# Designing a minibinder for a CYTH domain protein

The target is a CYTH domain-containing protein from Actinomycetes.

Target sequence: MSEHGVVAMSLKYAVVERERRFLVNSIPEGVVESIQITDRYVEGSRLRLREMVWPDGRRVRKLGHKVRLTDGPAAVACTSMYLDDAEWALLRQLPARTLQKVRHRVSREDWQIAVDELEDGTLLAEIDDGDTPSSTLPAWLDIAMDVSADERWTGAALAR

Starting binder sequence: NLELKDRREKEFKKNGNTITLTIIEFENDDNKIILIDVRKKDDDTGKYTVGLYIIVYDKDGNVIEKLSLRNDDDDDDEDDLDELLELIN

Predicted starting complex, target first:
């Protein structure tokens, strides 16, 4: 039983994401990995198809299902599965809005964060707090605006 | 190039649970894909599970692919899909 506003959803196979999101002015030092991501948000649904391509050409394709734990975008239960070529070919036929971005994974000091570079050059940092909400921030992150509660800055809203 | 053909919601009670389905159908000349988004709430405890089923049909109506994602399971989940398919029809 949830007594403190935690959702009563059973989460055996789900990962909880509690993400704070920020518009940032620059990509910080400490980038350990940069991944080309194409997201397809399937029309009328809570599904996302994701293709990730690494610089060496390695490719991963995933189906994701996201269910909000609270009102607003801050906490989400996520389940996902990898897709093989045949599954991908079938599901990519679904009508969808698309978002393309480069995800820079940053490891610096005791922080592990993502900075997403959108097609128009906008930089969006994501900090995943996991199970425990936090207000701490890395001192080196050049934040322009906290957009954590802003529905317009979710992937689904940015997809076109 | 599938087109969205129908989106509907159904709610019913079964075995002390309230089950909410969102059913989304997509179709082109070659395939039909049905997405079933399921919320199953235990009416006594208020706890719930969420699941997703995807069924792909060829042009002749044969099932050629089934996929599912669930945030939890119980022992009767495969029977649930067969029952859900009957409810859609």
């Amino acid at each position: 039983m949830s007594e403190h506003g935690v959702v009563a959803m059973s989460l055996k196979y789900a990962v909880v994401e509690r993400e704070r999101r920020f518009l940032v002015n620059s990509i910080p030092e400490g980038v350990v990995e940069s991944i080309q991501i194409t997201d397809r948000y399937v029309e009328g649904s809570r599904l996302r198809l994701r293709e990730m391509v690494w610089p060496d050409g390695r490719r991963v394709r995933k189906l994701g299902h996201k269910v909000r734990l609270t009102d607003g975008p801050a906490a989400v239960a996520c389940t996902s599965m990898y897709l093989d070529d045949a599954e991908w070919a079938l599901l990519r036929q679904l009508p969808a809005r698309t978002l393309q971005k480069v995800r820079h994974r940053v490891s610096r000091e005791d922080w592990q964060i993502a900075v997403d570079e959108l097609e128009d050059g906008t930089l969006l940092a994501e900090i995943d707090d996991g199970d425990t909400p936090s207000s701490t921030l890395p001192a080196w992150l050049d934040i322009a605006m906290d957009v954590s509660a802003d529905e317009r800055w979710t992937g689904a809203a940015l997809a076109r | 190039n599938l087109e969205l053909k129908d989106r509907r919601e159904k709610e019913f009670k079964k075995n002390g649970n309230t089950i909410t389905l969102t059913i989304i159908e997509f179709e082109n000349d070659d395939n039909k894909i049905i997405l079933i988004d399921v919320r199953k709430k235990d009416d006594d405890t208020g706890k719930y599970t969420v699941g997703l089923y995807i069924i792909v049909y060829d042009k002749d109506g044969n099932v050629i692919e089934k996929l599912s994602l669930r945030n939890d399971d119980d022992d009767d989940d495969e029977d649930d899909l067969d029952e859900l398919l009957e409810l859609i029809n």

All structures and binding changes here are computed predictions, not laboratory measurements.

## Round 1

Q: Tighter or looser predicted binding after the binder mutations p.Leu2Met, p.Arg7Met, p.Asn31Asp and p.Leu69Met?

A: Much looser, so the starting binder remains the working design. Met7 and Asp31 give up hydrogen bonds to the target's Gly44 backbone and Gln93, respectively, and Met2 loses target Leu94. Met69 keeps leucine's contacts, so the cost probably lies elsewhere.

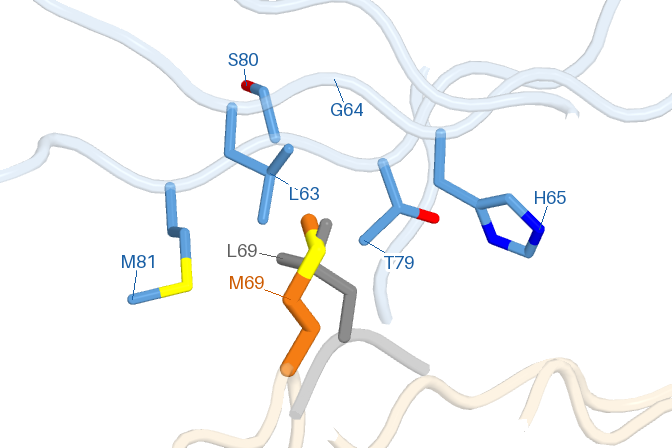
Binder p.Leu69Met near target Leu63, His65 and Met81, with the old side chain gray, the new one orange and target residues blue. In every panel, a dashed line is a polar contact in that particular model; the text follows the consensus of the predictions, so the two can differ.

## Round 2

Q: Is p.Asp37Lys with p.Leu52Ile, p.Leu69Ile and p.Asn71Leu a predicted upgrade?

A: No, a severe downgrade, with no reliable binding pose. Binder Asp37 normally forms a salt bridge with target Arg46, which lysine would likely repel, though any of these mutations could contribute.

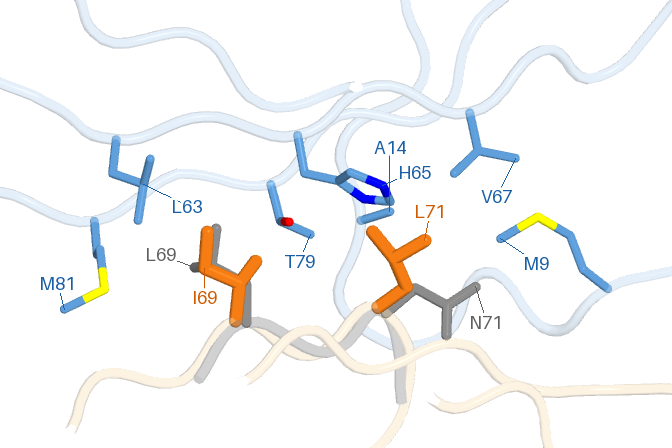
Binder p.Asn71Leu and p.Leu69Ile near target Met9, Leu63 and Met81.

## Round 3

Q: Is the p.Leu2Phe, p.Ile64Thr, p.Ser68Ile, p.Leu69Met variant expected to improve on the working design?

A: No, it's a big step backward. The smaller, polar Thr64 leaves target Leu90. Target Gln93 loses its hydrogen bonds to the binder's position 2 backbone, Asn28 and Asn31, which may loosen that edge of the interface.

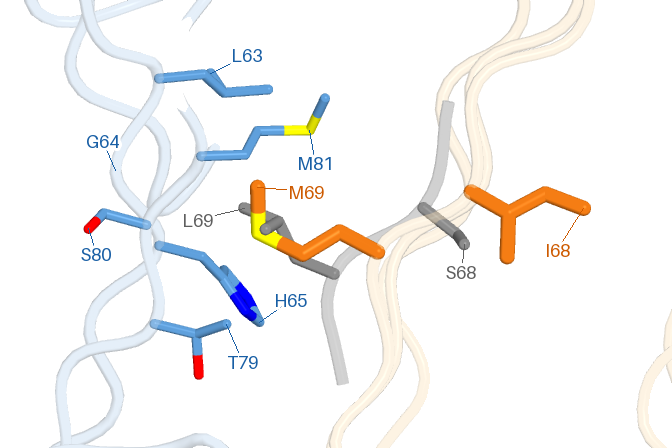
Binder p.Leu69Met and p.Ser68Ile near target Leu63, Thr79 and Met81.

## Round 4

Q: Tighter or looser modelled binding after p.Leu2Met, p.Asn31Gln, p.Leu52Arg and p.Leu69Arg?

A: Far looser, and the binder shifts. Arg52 trades target Leu47 and His65 for Leu63, Met81 and a hydrogen bond to Thr79, while Arg69 retains only Met81. Charged side chains probably suit this largely hydrophobic surface poorly. Hydrogen bonds to target Gln93 also disappear.

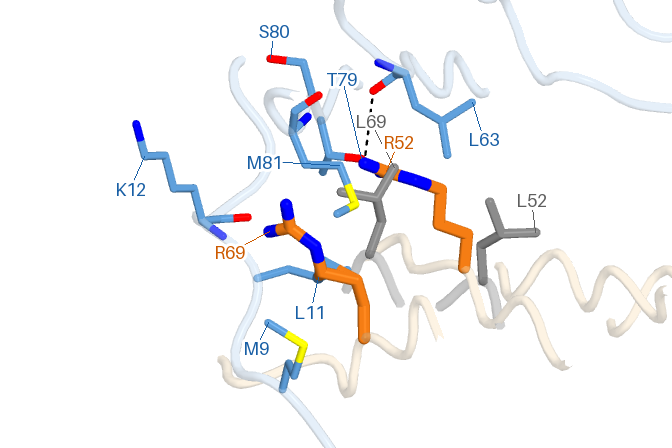
Binder p.Leu69Arg and p.Leu52Arg near target Leu63, Thr79 and Met81.

## Round 5

Q: Is p.Leu4Asn with p.Glu65Lys, p.Ser68Tyr and p.Arg70Tyr a computed upgrade?

A: No, more of a sidegrade, and it is not kept. Lys65 replaces a like-charge pairing with a salt bridge to target Glu87. Losses may offset this, including the salt bridge from binder Asp73 to target Lys12.

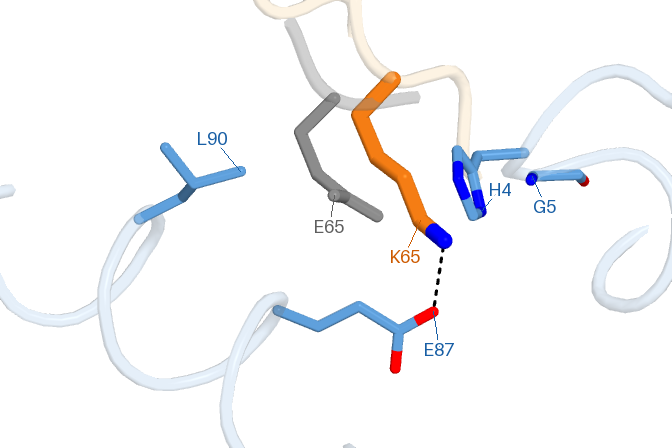
Binder p.Glu65Lys near target Glu87 and Leu90.

## Round 6

Q: Does the p.Leu4His, p.Asp37His, p.Val50Leu, p.Asn71Ser variant improve predicted binding?

A: No, it's a long step backward. His37 lacks aspartate's negative charge and loses the salt bridge to target Arg46. The binder repositions, Ser71 abandons asparagine's backbone pairing with target Lys12 and Tyr13, and hydrogen bonds to target Gln93 break.

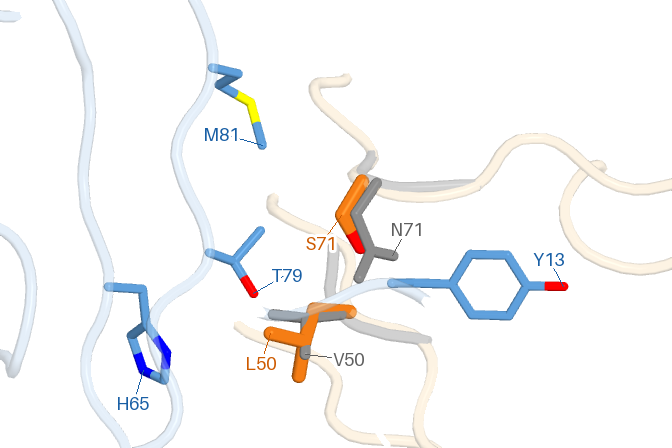
Binder p.Asn71Ser and p.Val50Leu near target Tyr13, His65 and Thr79, with the old binder overlaid on the new pose.

## Round 7

Q: Tighter or looser expected binding after p.Leu4Val, p.Phe26Ile, p.Tyr48Ile and p.Asn71Asp?

A: Much looser, with no dependable pose. Binder Phe26 normally rests on target Leu94 and Pro95. Isoleucine may cover them less well than a ring, but the cause cannot be isolated.

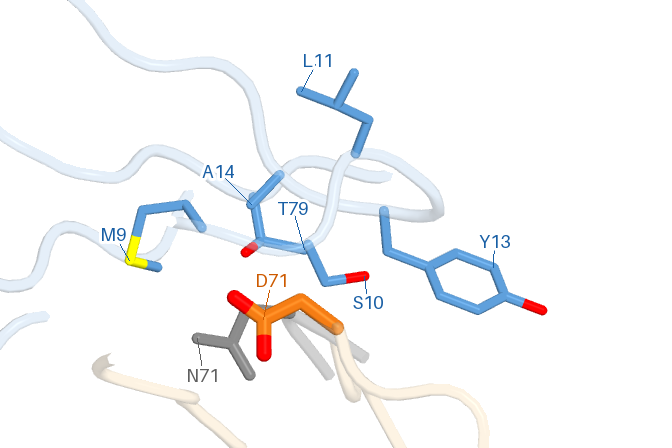
Binder p.Asn71Asp near target Met9, Ser10 and Tyr13.

## Round 8

Q: Is p.Tyr48Leu with p.Val56Trp, p.Glu65Trp and p.Asn71His a modelled upgrade?

A: No, a downgrade. Both tryptophans touch target Leu90, but the binder moves. Positions 48 and 71 lose their backbone bonds to the target loop spanning Ala8 to Tyr13, and bonds to target Gln93 go too. The added bulk apparently cannot compensate.

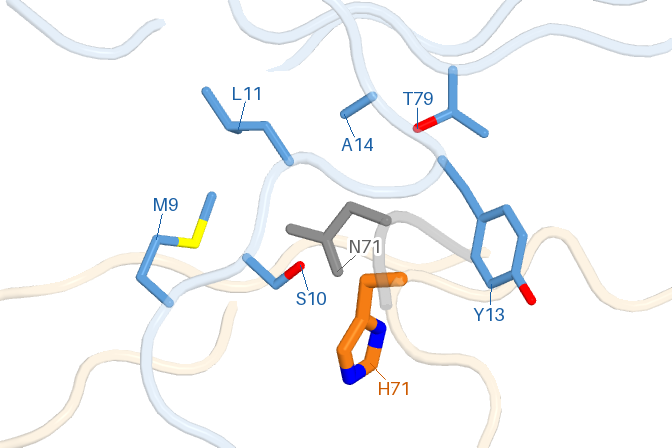
Binder p.Asn71His near target Ser10, Leu11 and Tyr13.

## Round 9

Q: Is the p.Leu2Val, p.Phe26Leu, p.Gly51Ser, p.Ser68Met variant a predicted improvement over the working design?

A: No, it's a major step backward, and its placement is uncertain. Binder Leu2 and Phe26 both normally contact target Leu94, so shrinking them together may weaken that hydrophobic patch.

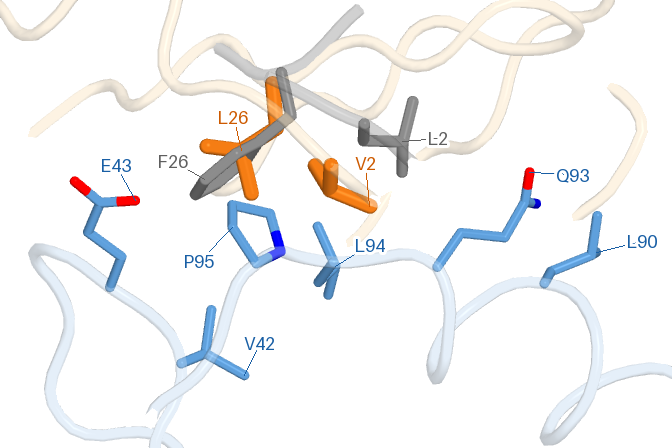
Binder p.Leu2Val and p.Phe26Leu near target Gln93, Leu94 and Pro95, with the variant overlaid on the earlier pose.

## Round 10

Q: Tighter or looser computed binding after p.Leu35Ile, p.Val56Ile, p.Ile64Arg and p.Asp72Gln?

A: Looser. The first three retain their partners, target Leu47 or Leu90, but Gln72 loses aspartate's contacts with target Ser10 and Lys12. The pose changes, bringing binder Arg39 near the like-charged target Arg46 and separating binder Asn31 from target Gln93.

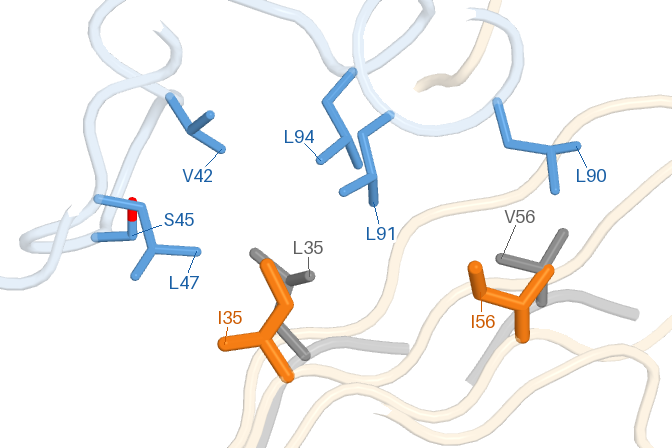
Binder p.Leu35Ile and p.Val56Ile near target Leu47, Leu90 and Leu94.

## Round 11

Q: Is p.Leu35Phe with p.Tyr48Asn, p.Ile54Ser and p.Glu65Ala a predicted upgrade?

A: No, a steep downgrade. Phe35 reaches target Leu94, but the other three have no lasting target contact. Serine at 54 is probably too small and polar to replace isoleucine against target Leu63 and Leu91.

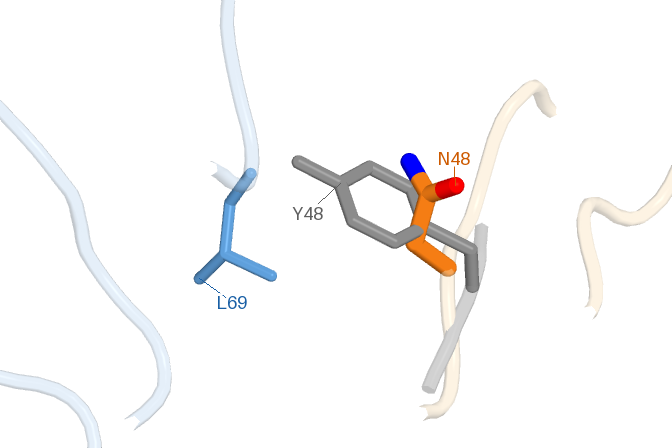
Binder p.Tyr48Asn near target Leu69, with the old binder overlaid on the new pose.

## Round 12

Q: Is the p.Leu35Ile, p.Tyr48Phe, p.Ile54Val, p.Leu69Met variant expected to bind better than the working design?

A: No, it's on par, so the starting binder stays. Ile35 and Met69 preserve their hydrophobic contacts, while Val54 only grazes the target. Phe48 loses tyrosine's hold on target Val7 through Ser10, suggesting that hold is dispensable.

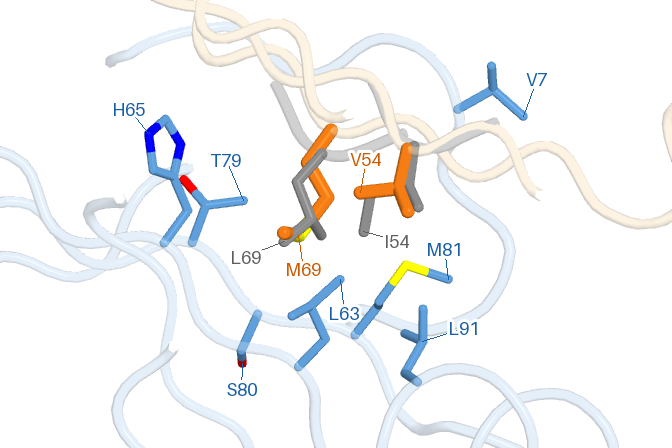
Binder p.Leu69Met and p.Ile54Val near target Leu63, Met81 and Leu91.

## Round 13

Q: Tighter or looser predicted binding after p.Arg39Val, p.Lys47Glu, p.Tyr48Ile and p.Asn71Ser?

A: Tighter, and this becomes the working design. Where lysine just brushed target Ala8, Glu47 lies along Ala8 to Ser10 and hydrogen-bonds to the Ser10 backbone, seemingly taking over from Tyr48. Ser71 keeps the backbone pairing with target Lys12 and Tyr13, unlike in round 6. Val39 removes a positive charge near target Arg46, which may also help.

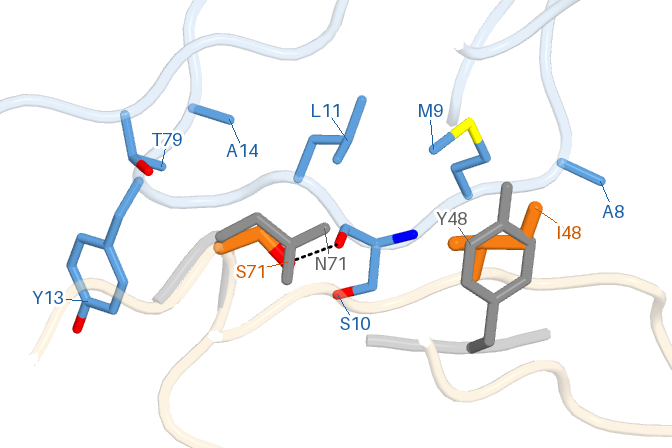
Binder p.Asn71Ser and p.Tyr48Ile near target Met9, Ser10 and Tyr13.

## Round 14

Q: Is p.Asp37Asn with p.Leu69Glu, p.Arg70Ala and p.Ser71Asp a computed upgrade?

A: No, a large downgrade from round 13. Neutral Asn37 still hydrogen-bonds to target His65 but loses the Arg46 salt bridge. As the binder shifts, Glu69 leaves the hydrophobic target Leu63, and Asp71 loses serine's backbone bonds to the target loop.

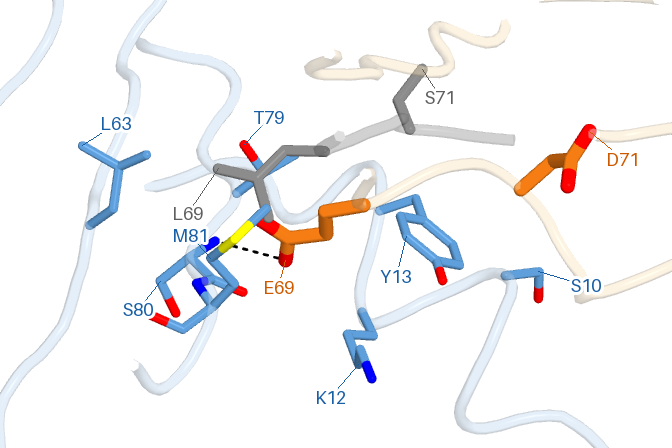
Binder p.Leu69Glu and p.Ser71Asp near target Tyr13, Leu63 and Met81.

## Round 15

Q: Does the p.Leu4Met, p.Glu25Asp, p.Leu35Ile, p.Val50Thr variant improve modelled binding over the working design?

A: Yes, an improvement, and all four mutations carry forward. Ile35 adds target Leu94 to its Leu47 contact, and binder Val39 settles against target Val67. Met4 and Thr50 keep their partners, and Asp25 has none. Extra hydrophobic packing may explain the gain, though p.Leu35Ile also appears in rounds 10 and 12 without one.

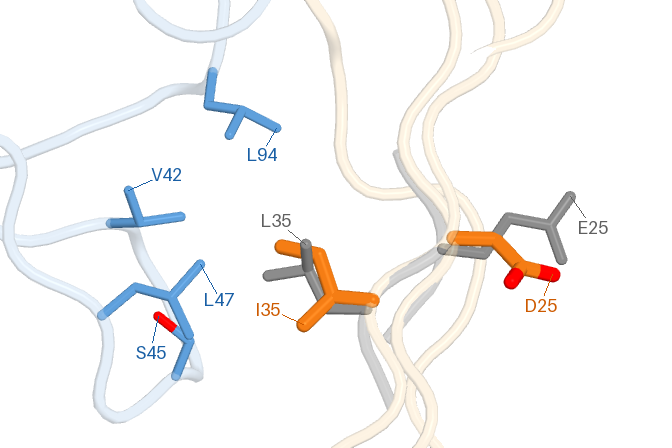
Binder p.Leu35Ile and p.Glu25Asp with target Val42, Leu47 and Leu94.

## Round 16

Q: Tighter or looser expected binding after p.Arg7Gln, p.Asn28Val, p.Leu52Pro and p.Val56Tyr?

A: Far looser than round 15, with no trustworthy pose. Valine cannot make Asn28's side-chain hydrogen bond to target Gln93, and proline may distort the binder strand that holds Leu52 against target Leu47 and His65.

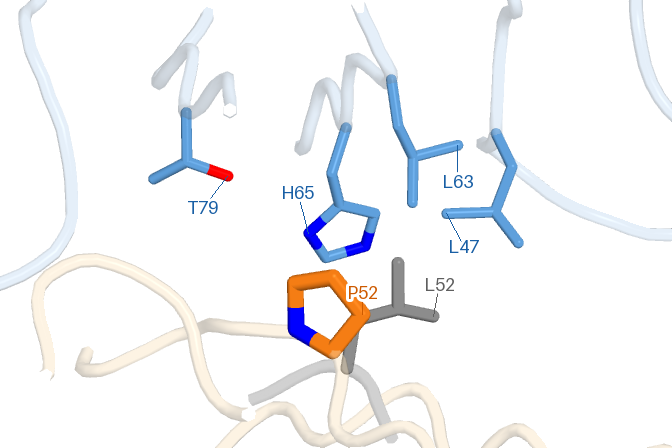
Binder p.Leu52Pro near target Leu47, Leu63 and His65.

## Round 17

Q: Is p.Asn1Ser with p.Phe26Met, p.Val39Ile and p.Leu52Lys a predicted upgrade?

A: No, a heavy downgrade, with no convincing pose. Met26 removes the ring that covers target Val42, Leu94 and Pro95, and Lys52 puts charge where leucine meets target Leu47. Either could be responsible.

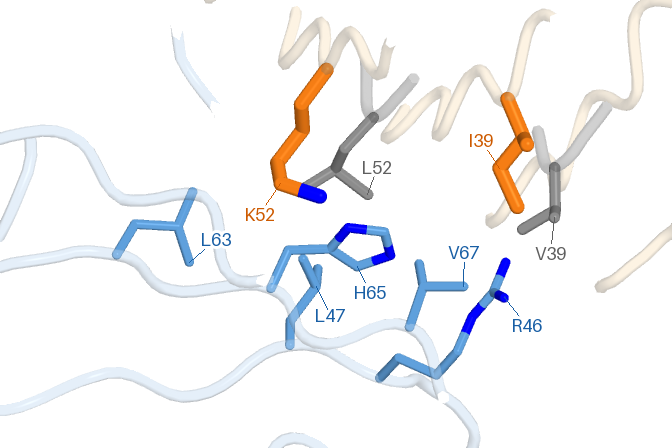
Binder p.Leu52Lys and p.Val39Ile near target Arg46, Leu47 and Val67.

## What the target wants

The best design is that of round 15, which includes the round 13 mutations. It has a confidently modelled interface and is predicted to bind better than the starting binder.

Final binder sequence: NLEMKDRREKEFKKNGNTITLTIIDFENDDNKIIIIDVVKKDDDTGEITTGLYIIVYDKDGNVIEKLSLRSDDDDDDEDDLDELLELIN

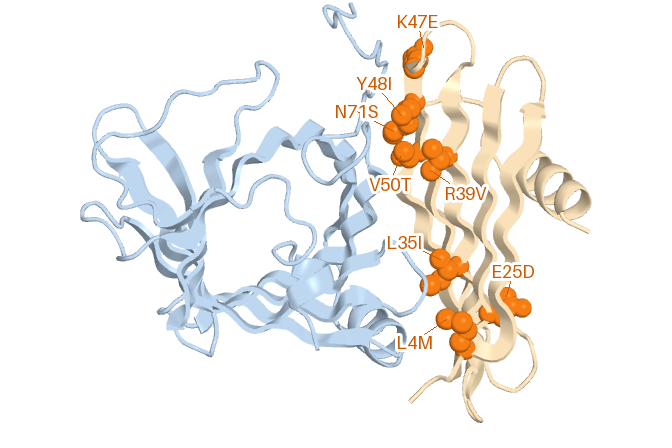
The final complex, with the target pale blue, the binder pale orange and side chains that differ from the start as orange spheres.

The predictions favor a hydrophobic binder face: Phe26 and Ile35 against target Leu94, Leu52 against target Leu47, Ile54 against target Leu63 and Leu91, and leucine or methionine at 69 against target Met81.

They also favor polar anchors around that face: Asp37 for target Arg46, and Asn28, Asn31 and the Leu2 backbone for target Gln93. Along the target loop from Ala8 to Tyr13, the best design uses Glu47, Ser71, Asp72 and Asp73.

The predictions argue against charge at binder positions 52 and 69, losing the negative charge at 37, removing the ring at 26, and breaking the bonds to target Gln93. Because mutations always come in groups, these preferences are inferences, and none is established for a single residue.